# Side-chain changes in a minibinder against the 3-isopropylmalate dehydratase small subunit

The target was the small subunit of 3-isopropylmalate dehydratase.

Target sequence: MKIRGRALVYGDKIDTDVIIPAKYLVYTDPALLGQHAMEPLDPEFPKKAKGAVLVAGRAFGMGSSREQAALALKGAGVLAVVAESFARIFFRNAINVGLPVLQAPGIREKVKDGDEVELDVEGGIVRNITTGEVIVGKPLRGLPLEILKAGGLLNYLKNSR

Starting binder sequence: QSEEEIKEKMIKELTPYIKREFIKFKKELDEYFDDDEGEDTSEEEDEAFYEKMAKEMYESLNQ

Folding the sequences together gives this model.
């Protein structure tokens, strides 16, 4: 599974209230959620997100268990998230909705905003196409990978019956 | 049986399947995280999630 896009780079400890503010949790439509993704941190994020790879620091997705955080990023058109580290519940919610995620320590030092990057989720590799640098992350394997390849948990469950 | 009764029966039958697969998924994902950020969903949150997923699956299969 290879994913290529323009990097949108953010910092550490981006919590679920930043990813999707609580006032928007009344929405169930991914497109509506996506219009407000990252709004407290970057009001321009929805205009930039389509086809992008979100690059973040440590503890991305910390805070509440809200599934809408991952759904909002997907609804905004984010292709994948690469972070130094993730909150466990967010990482699982992303896989559940078919949003690729990769843990890659050192990524914030090796990718700048606007760089073109390519992810190999199975190999755990991030290639910075702009600079030529390679960042080694933690590959997805087993059932988490199969769920992601199916496009999310619902599709996986339907196919596996 | 009414259509609603059939729907409820199917959702009730789908829920154990979804729970089994989700528990397996969580266990395999635990190997990825090595016990750092320890907070996870409660049993009550997970049971609500299984029912929600069963409803979505029913609707998807009966389009």

All structures and outcomes described here were predicted computationally, and none was tested by experiment.

## The helices facing the target's C-terminal segment

M57F, in the binder's second helix, ranked worse than the starting design, which remained the template. Both side chains lay against target L154, L157, K158 and R161, so the ring found no new partner, while binder E21 lost its hydrogen bond to target Y156. A rigid ring may have fitted this surface less easily than flexible methionine.

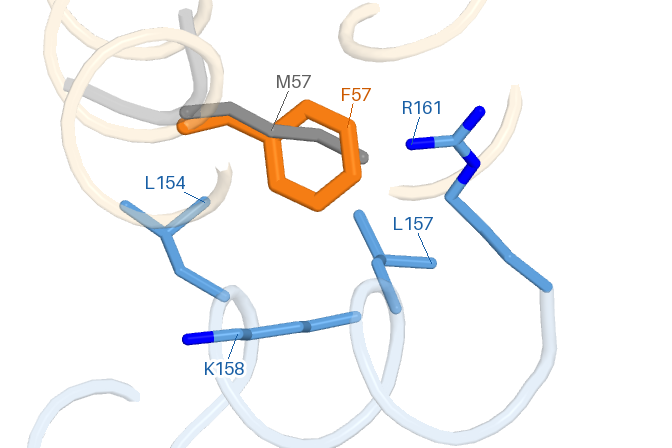
M57F beside target L154, L157, K158 and R161, with the old side chain gray, the new one orange and target residues blue. Throughout, dashed lines are the polar contacts of just the one model drawn; the text counts only contacts that most of the models share.

A variant combining D36E in the loop with F49M, S60V and L61Y in the second helix also ranked worse. Binder position 49 lost its hold on target L153, valine could not reproduce serine's hydrogen bond to target K158, and Y61 only grazed that lysine. Position 36 stayed marginal. Any of these losses could have contributed.

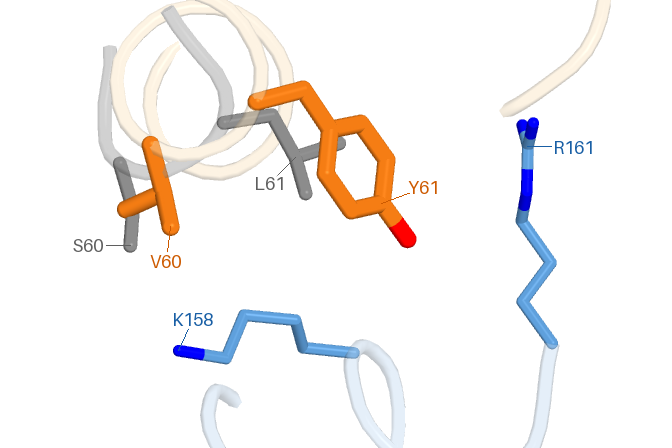
L61Y and S60V with target K158 and R161.

E21V, in the first helix, left the ranking about level and was not retained. Valine gave up the hydrogen bond to target Y156 but rested against both that ring and target L157. Elsewhere, binder Y17 gained a hydrogen bond to target S160, and binder F22 left target L153. The gains and losses appeared to cancel.

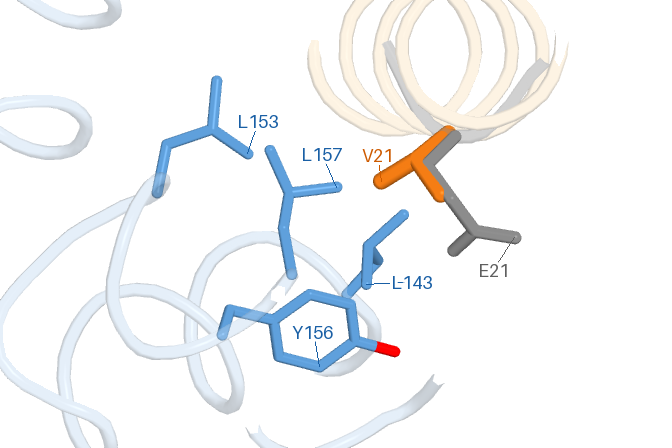
E21V among target L143, L153, Y156 and L157.

With F49Y, in the second helix, the design ranked far worse. The ring left target L153 and made only glancing contact with target E67 and N96. Binder Y32 also lost its hold on target Q103, although new contacts formed elsewhere. The added hydroxyl, which is costly to bury without a partner, may have displaced the ring from its nonpolar seat.

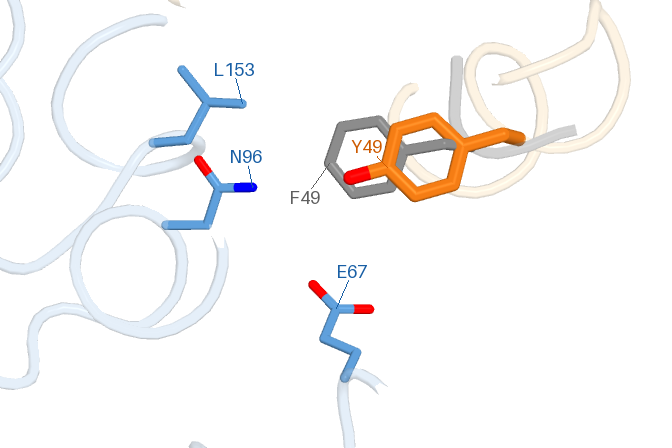
F49Y with target E67, N96 and L153.

## The connecting loop and its flanking helices

L29D in the first helix, together with F33W, D35M and D40W in the loop, ranked far worse. The binder could not be placed reliably, leaving only the old contacts to interpret. Binder L29 had nestled against target F91, R92 and P144, binder F33 against target F86, R88 and F91, and binder D40 had formed a salt bridge with target R92. Burying a charge at position 29 was one plausible cause, but it was not tested alone.

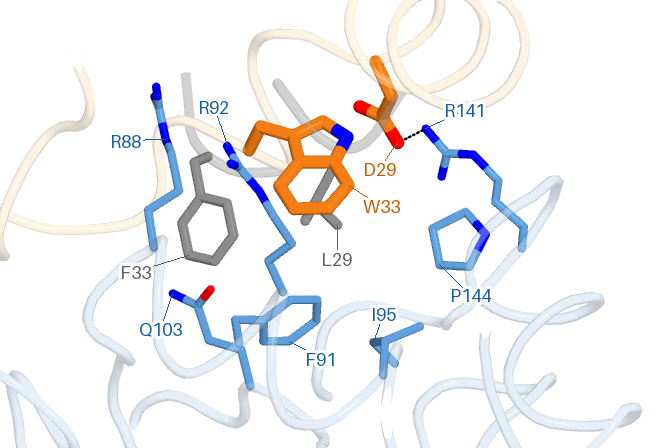
F33W and L29D with target R88, F91, R92, I95 and P144.

The combination of S2T near the N-terminus with Y17L, F25N and S60A in the helices was likewise expected to hurt severely, and its binding geometry was uncertain. In the template, binder F25 had covered target R92, I95, L143, P144 and I147, a largely nonpolar patch that probably suited asparagine poorly. The variant also removed the hydroxyls that had bonded to target K158 and the backbone of target L157.

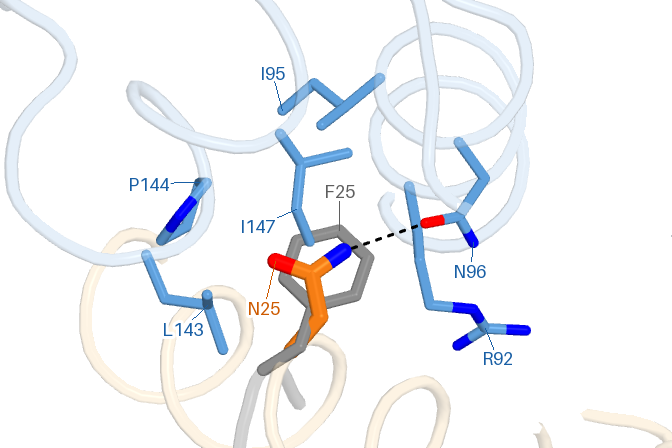
F25N with target R92, I95, L143, P144 and I147.

S60W, late in the second helix, ranked worse. Tryptophan still touched target K158 but no longer hydrogen-bonded to it, and binder M57 and L61 both lost contact with that lysine. The bulky indole may have crowded out its neighbours.

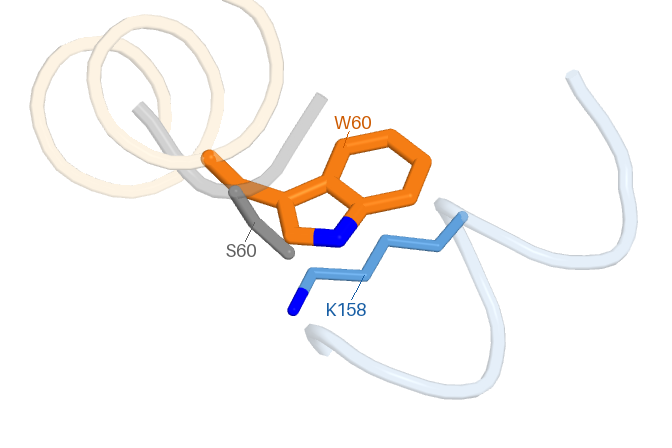
S60W next to target K158.

The loop change E37A ranked better and became the template. Glutamate had had no stable partner, whereas alanine sat against target R88 and formed a backbone-to-backbone hydrogen bond with it. Nearby, binder D34 bonded to target Q103, and binder D36 gained a salt bridge to target R58 and a hydrogen bond to target S85. Removing a long, charged side chain from this very acidic loop probably let it settle onto the target.

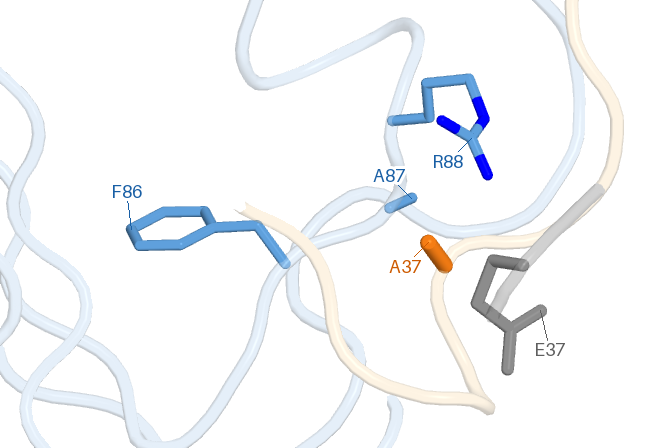
E37A alongside target F86, A87 and R88.

On this new template, I18F and L61R in the helices with D34E and D40W in the loop ranked far worse. Binder E34 kept the salt bridge to target K138 but lost target R58 and Q103, and W40 forfeited the salt bridge to target R92. Binder R61 brought a like charge near target R161, while position 18 still met target L157. Poorer charge pairing was a likely explanation, though no single change could be blamed.

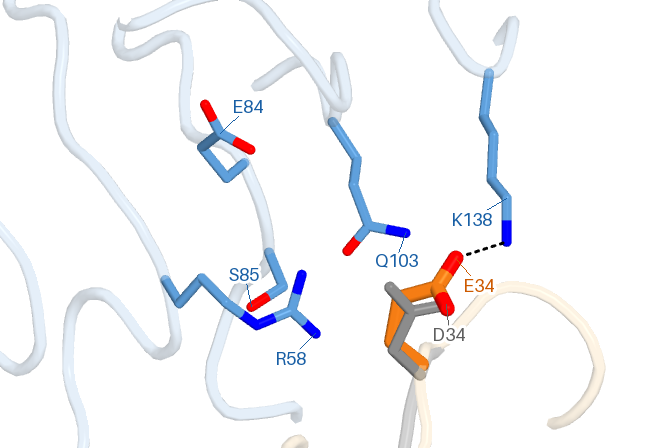
D34E with target R58, E84, S85, Q103 and K138.

## The surfaces around target P144, R88 and E67

E21V and F25L in the first helix, made with M53Y and E56K in the second, ranked better, and all four were carried into the template. Binder Y53 preserved methionine's contacts with target L153 and L154 and added a hydrogen bond to target E67. Binder K56 formed a salt bridge with the same carboxylate, which the former glutamate could not do. The smaller L25 kept target R92, P144 and I147, while binder L29 took over contact with target I95. Since E21V had been neutral alone, the new polar contacts offered a plausible but unproven explanation.

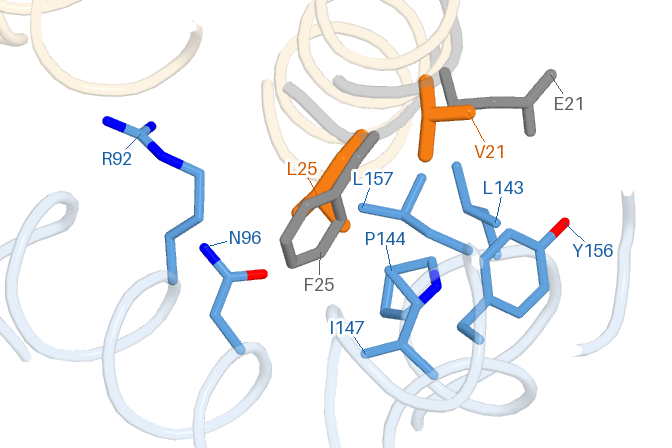
F25L and E21V with target R92, P144, I147, Y156 and L157.

A variant carrying Y17K, E28A and L29F in the first helix and A37G in the loop was expected to hurt. Binder A28 lost glutamate's hydrogen bond to the backbone of target L143, and K17 no longer lay against target R161. Glycine kept the backbone bond to target R88 but lacked alanine's packing. Binder F29 reached target L140 as binder Y32 lost it, suggesting competition between the rings.

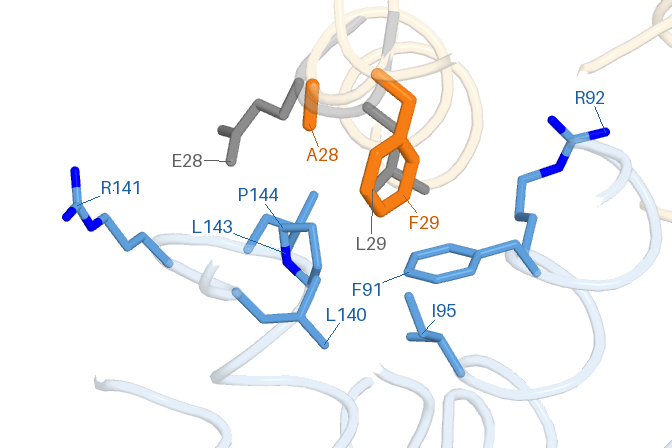
L29F and E28A with target F91, I95, L140, L143 and P144.

Together, D30W in the first helix, G38W in the loop, and E45Q and S60Q in the second helix ranked worse. Binder W38 leaned on target A87 and R88 without glycine's backbone hydrogen bond, and binder D34 and D36 lost their salt bridges to target R58. Binder Q45 also lost the bond to target S65, whereas Q60 still bonded to target K158 and position 30 remained peripheral. The loop may have needed glycine's flexibility.

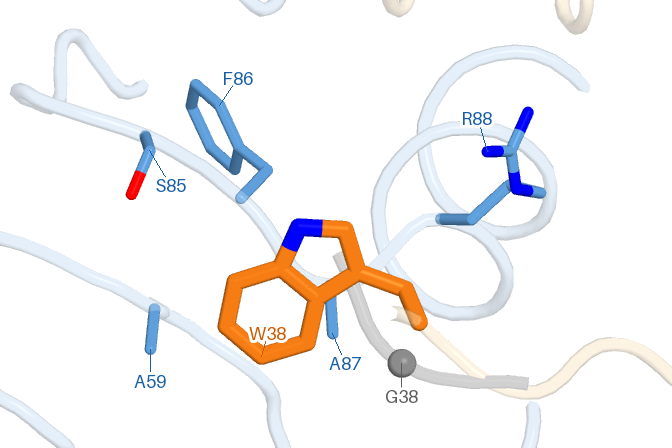
G38W near target A59, S85, F86, A87 and R88.

The ranking was far worse when the helix changes K26R, F49L and Y53D were combined with F33H in the loop. Binder L49 lost target L153, and D53 lost the hydrogen bond to target E67, which an aspartate would tend to repel. Binder H33 bonded to target R88 but abandoned target F91, and R26 kept a positive charge near target R92. The loss of aromatic packing at several sites probably contributed.

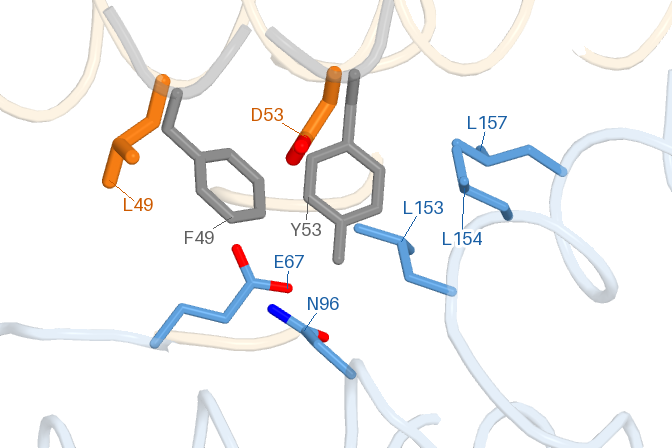
Y53D and F49L with target E67, N96, L153, L154 and L157.

## The contacts at target Q103 and L154

Y32H, at the start of the loop, was expected to make little difference and was not adopted. Histidine stayed against target F91, K138 and L140 but lacked tyrosine's hydrogen bonds to the backbone of target Q103 and K138. A new salt bridge between binder E31 and target K138 may have compensated.

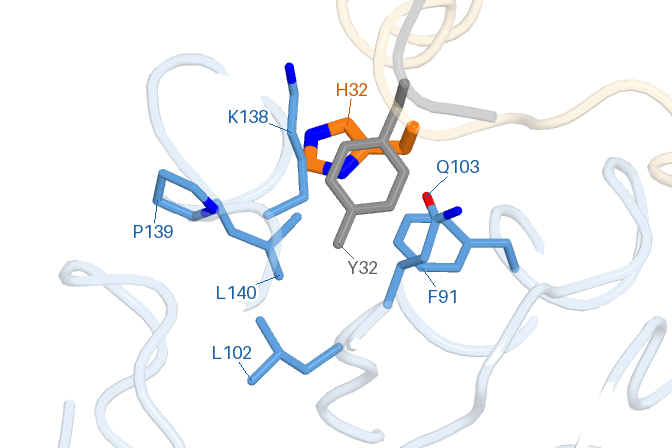
Y32H with target F91, Q103, K138 and L140.

M57L, in the second helix, ranked about the same as the template, which was kept. Leucine maintained contact with target L154, L157 and K158, and binder L61 picked up target R161 in its place. Together with the earlier phenylalanine variant, this suggested a preference for an aliphatic side chain.

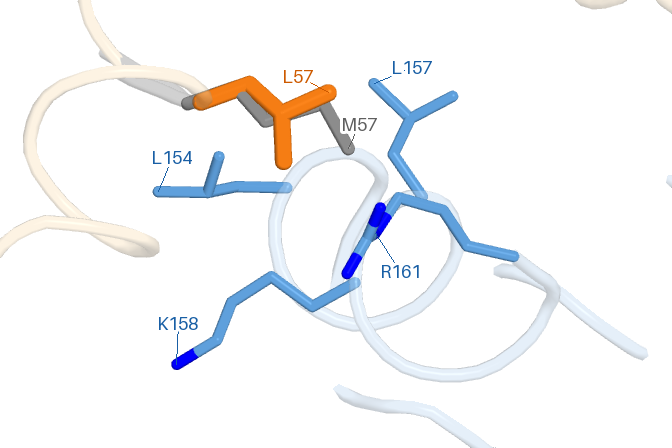
M57L against target L154, L157, K158 and R161.

In the same helix, Y53I left the ranking essentially unchanged and was set aside. Isoleucine only brushed target L154 and L157, and target E67 lost both the tyrosine hydrogen bond and the salt bridge from binder K56. Although binder D30 gained a salt bridge to target R88, the contacts did not readily explain this tolerance. It cautioned against crediting the earlier improvement to target E67 alone.

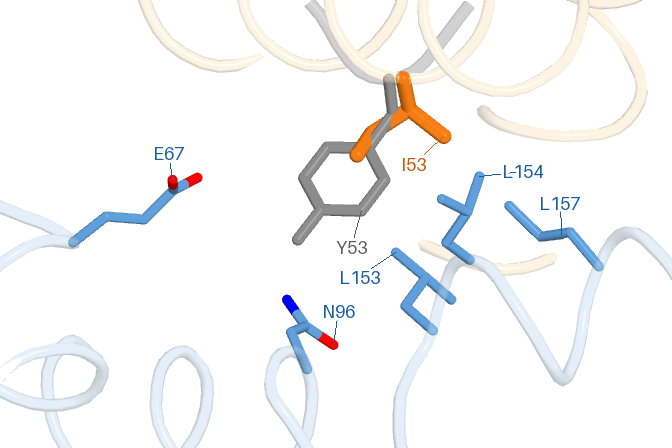
Y53I with target E67, N96, L153, L154 and L157.

## The interface as a whole

The best design carried E21V, F25L, E37A, M53Y and E56K. It ranked better than the starting design, and its interface was predicted with confidence.

Final binder sequence: QSEEEIKEKMIKELTPYIKRVFIKLKKELDEYFDDDAGEDTSEEEDEAFYEKYAKKMYESLNQ

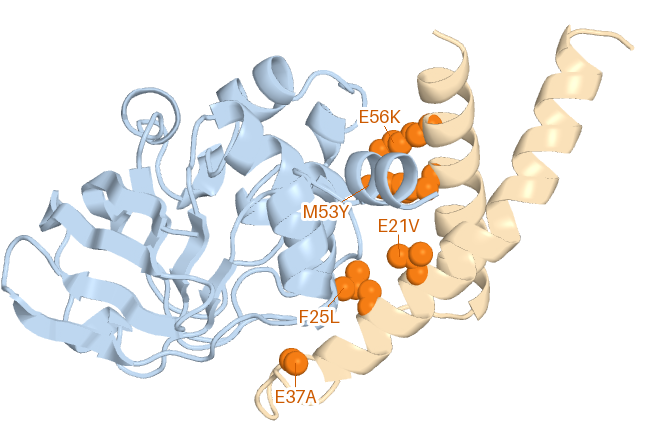
The final complex, with the target pale blue, the binder pale orange and the side chains changed from the start shown as orange spheres.

The predictions favored nonpolar side chains on both binder helices: L25 and L29 around target P144, I18 and V21 against target L157, phenylalanine at 49 against target L153, and methionine or leucine at 57. Binder Y17, E28 and S60 bordered these contacts with hydrogen bonds. Binder Y53 and K56 suited target E67, although that pairing appeared dispensable.

In the binder's loop, the predictions favored rings at 32 and 33 against target F91, small residues at 37 and 38 that let the backbone meet target R88, and aspartates at 34, 36 and 40 facing target R58 and R92. Alanine at 37 was the only change that ranked better on its own.

The clearest things to avoid in the binder were tyrosine at 49 and bulky aromatics at 57 or 60. Evidence from combined changes also argued, less certainly, against polar or charged residues at 25 and 29, tryptophan in the loop, and like charges beside target E67 or R161.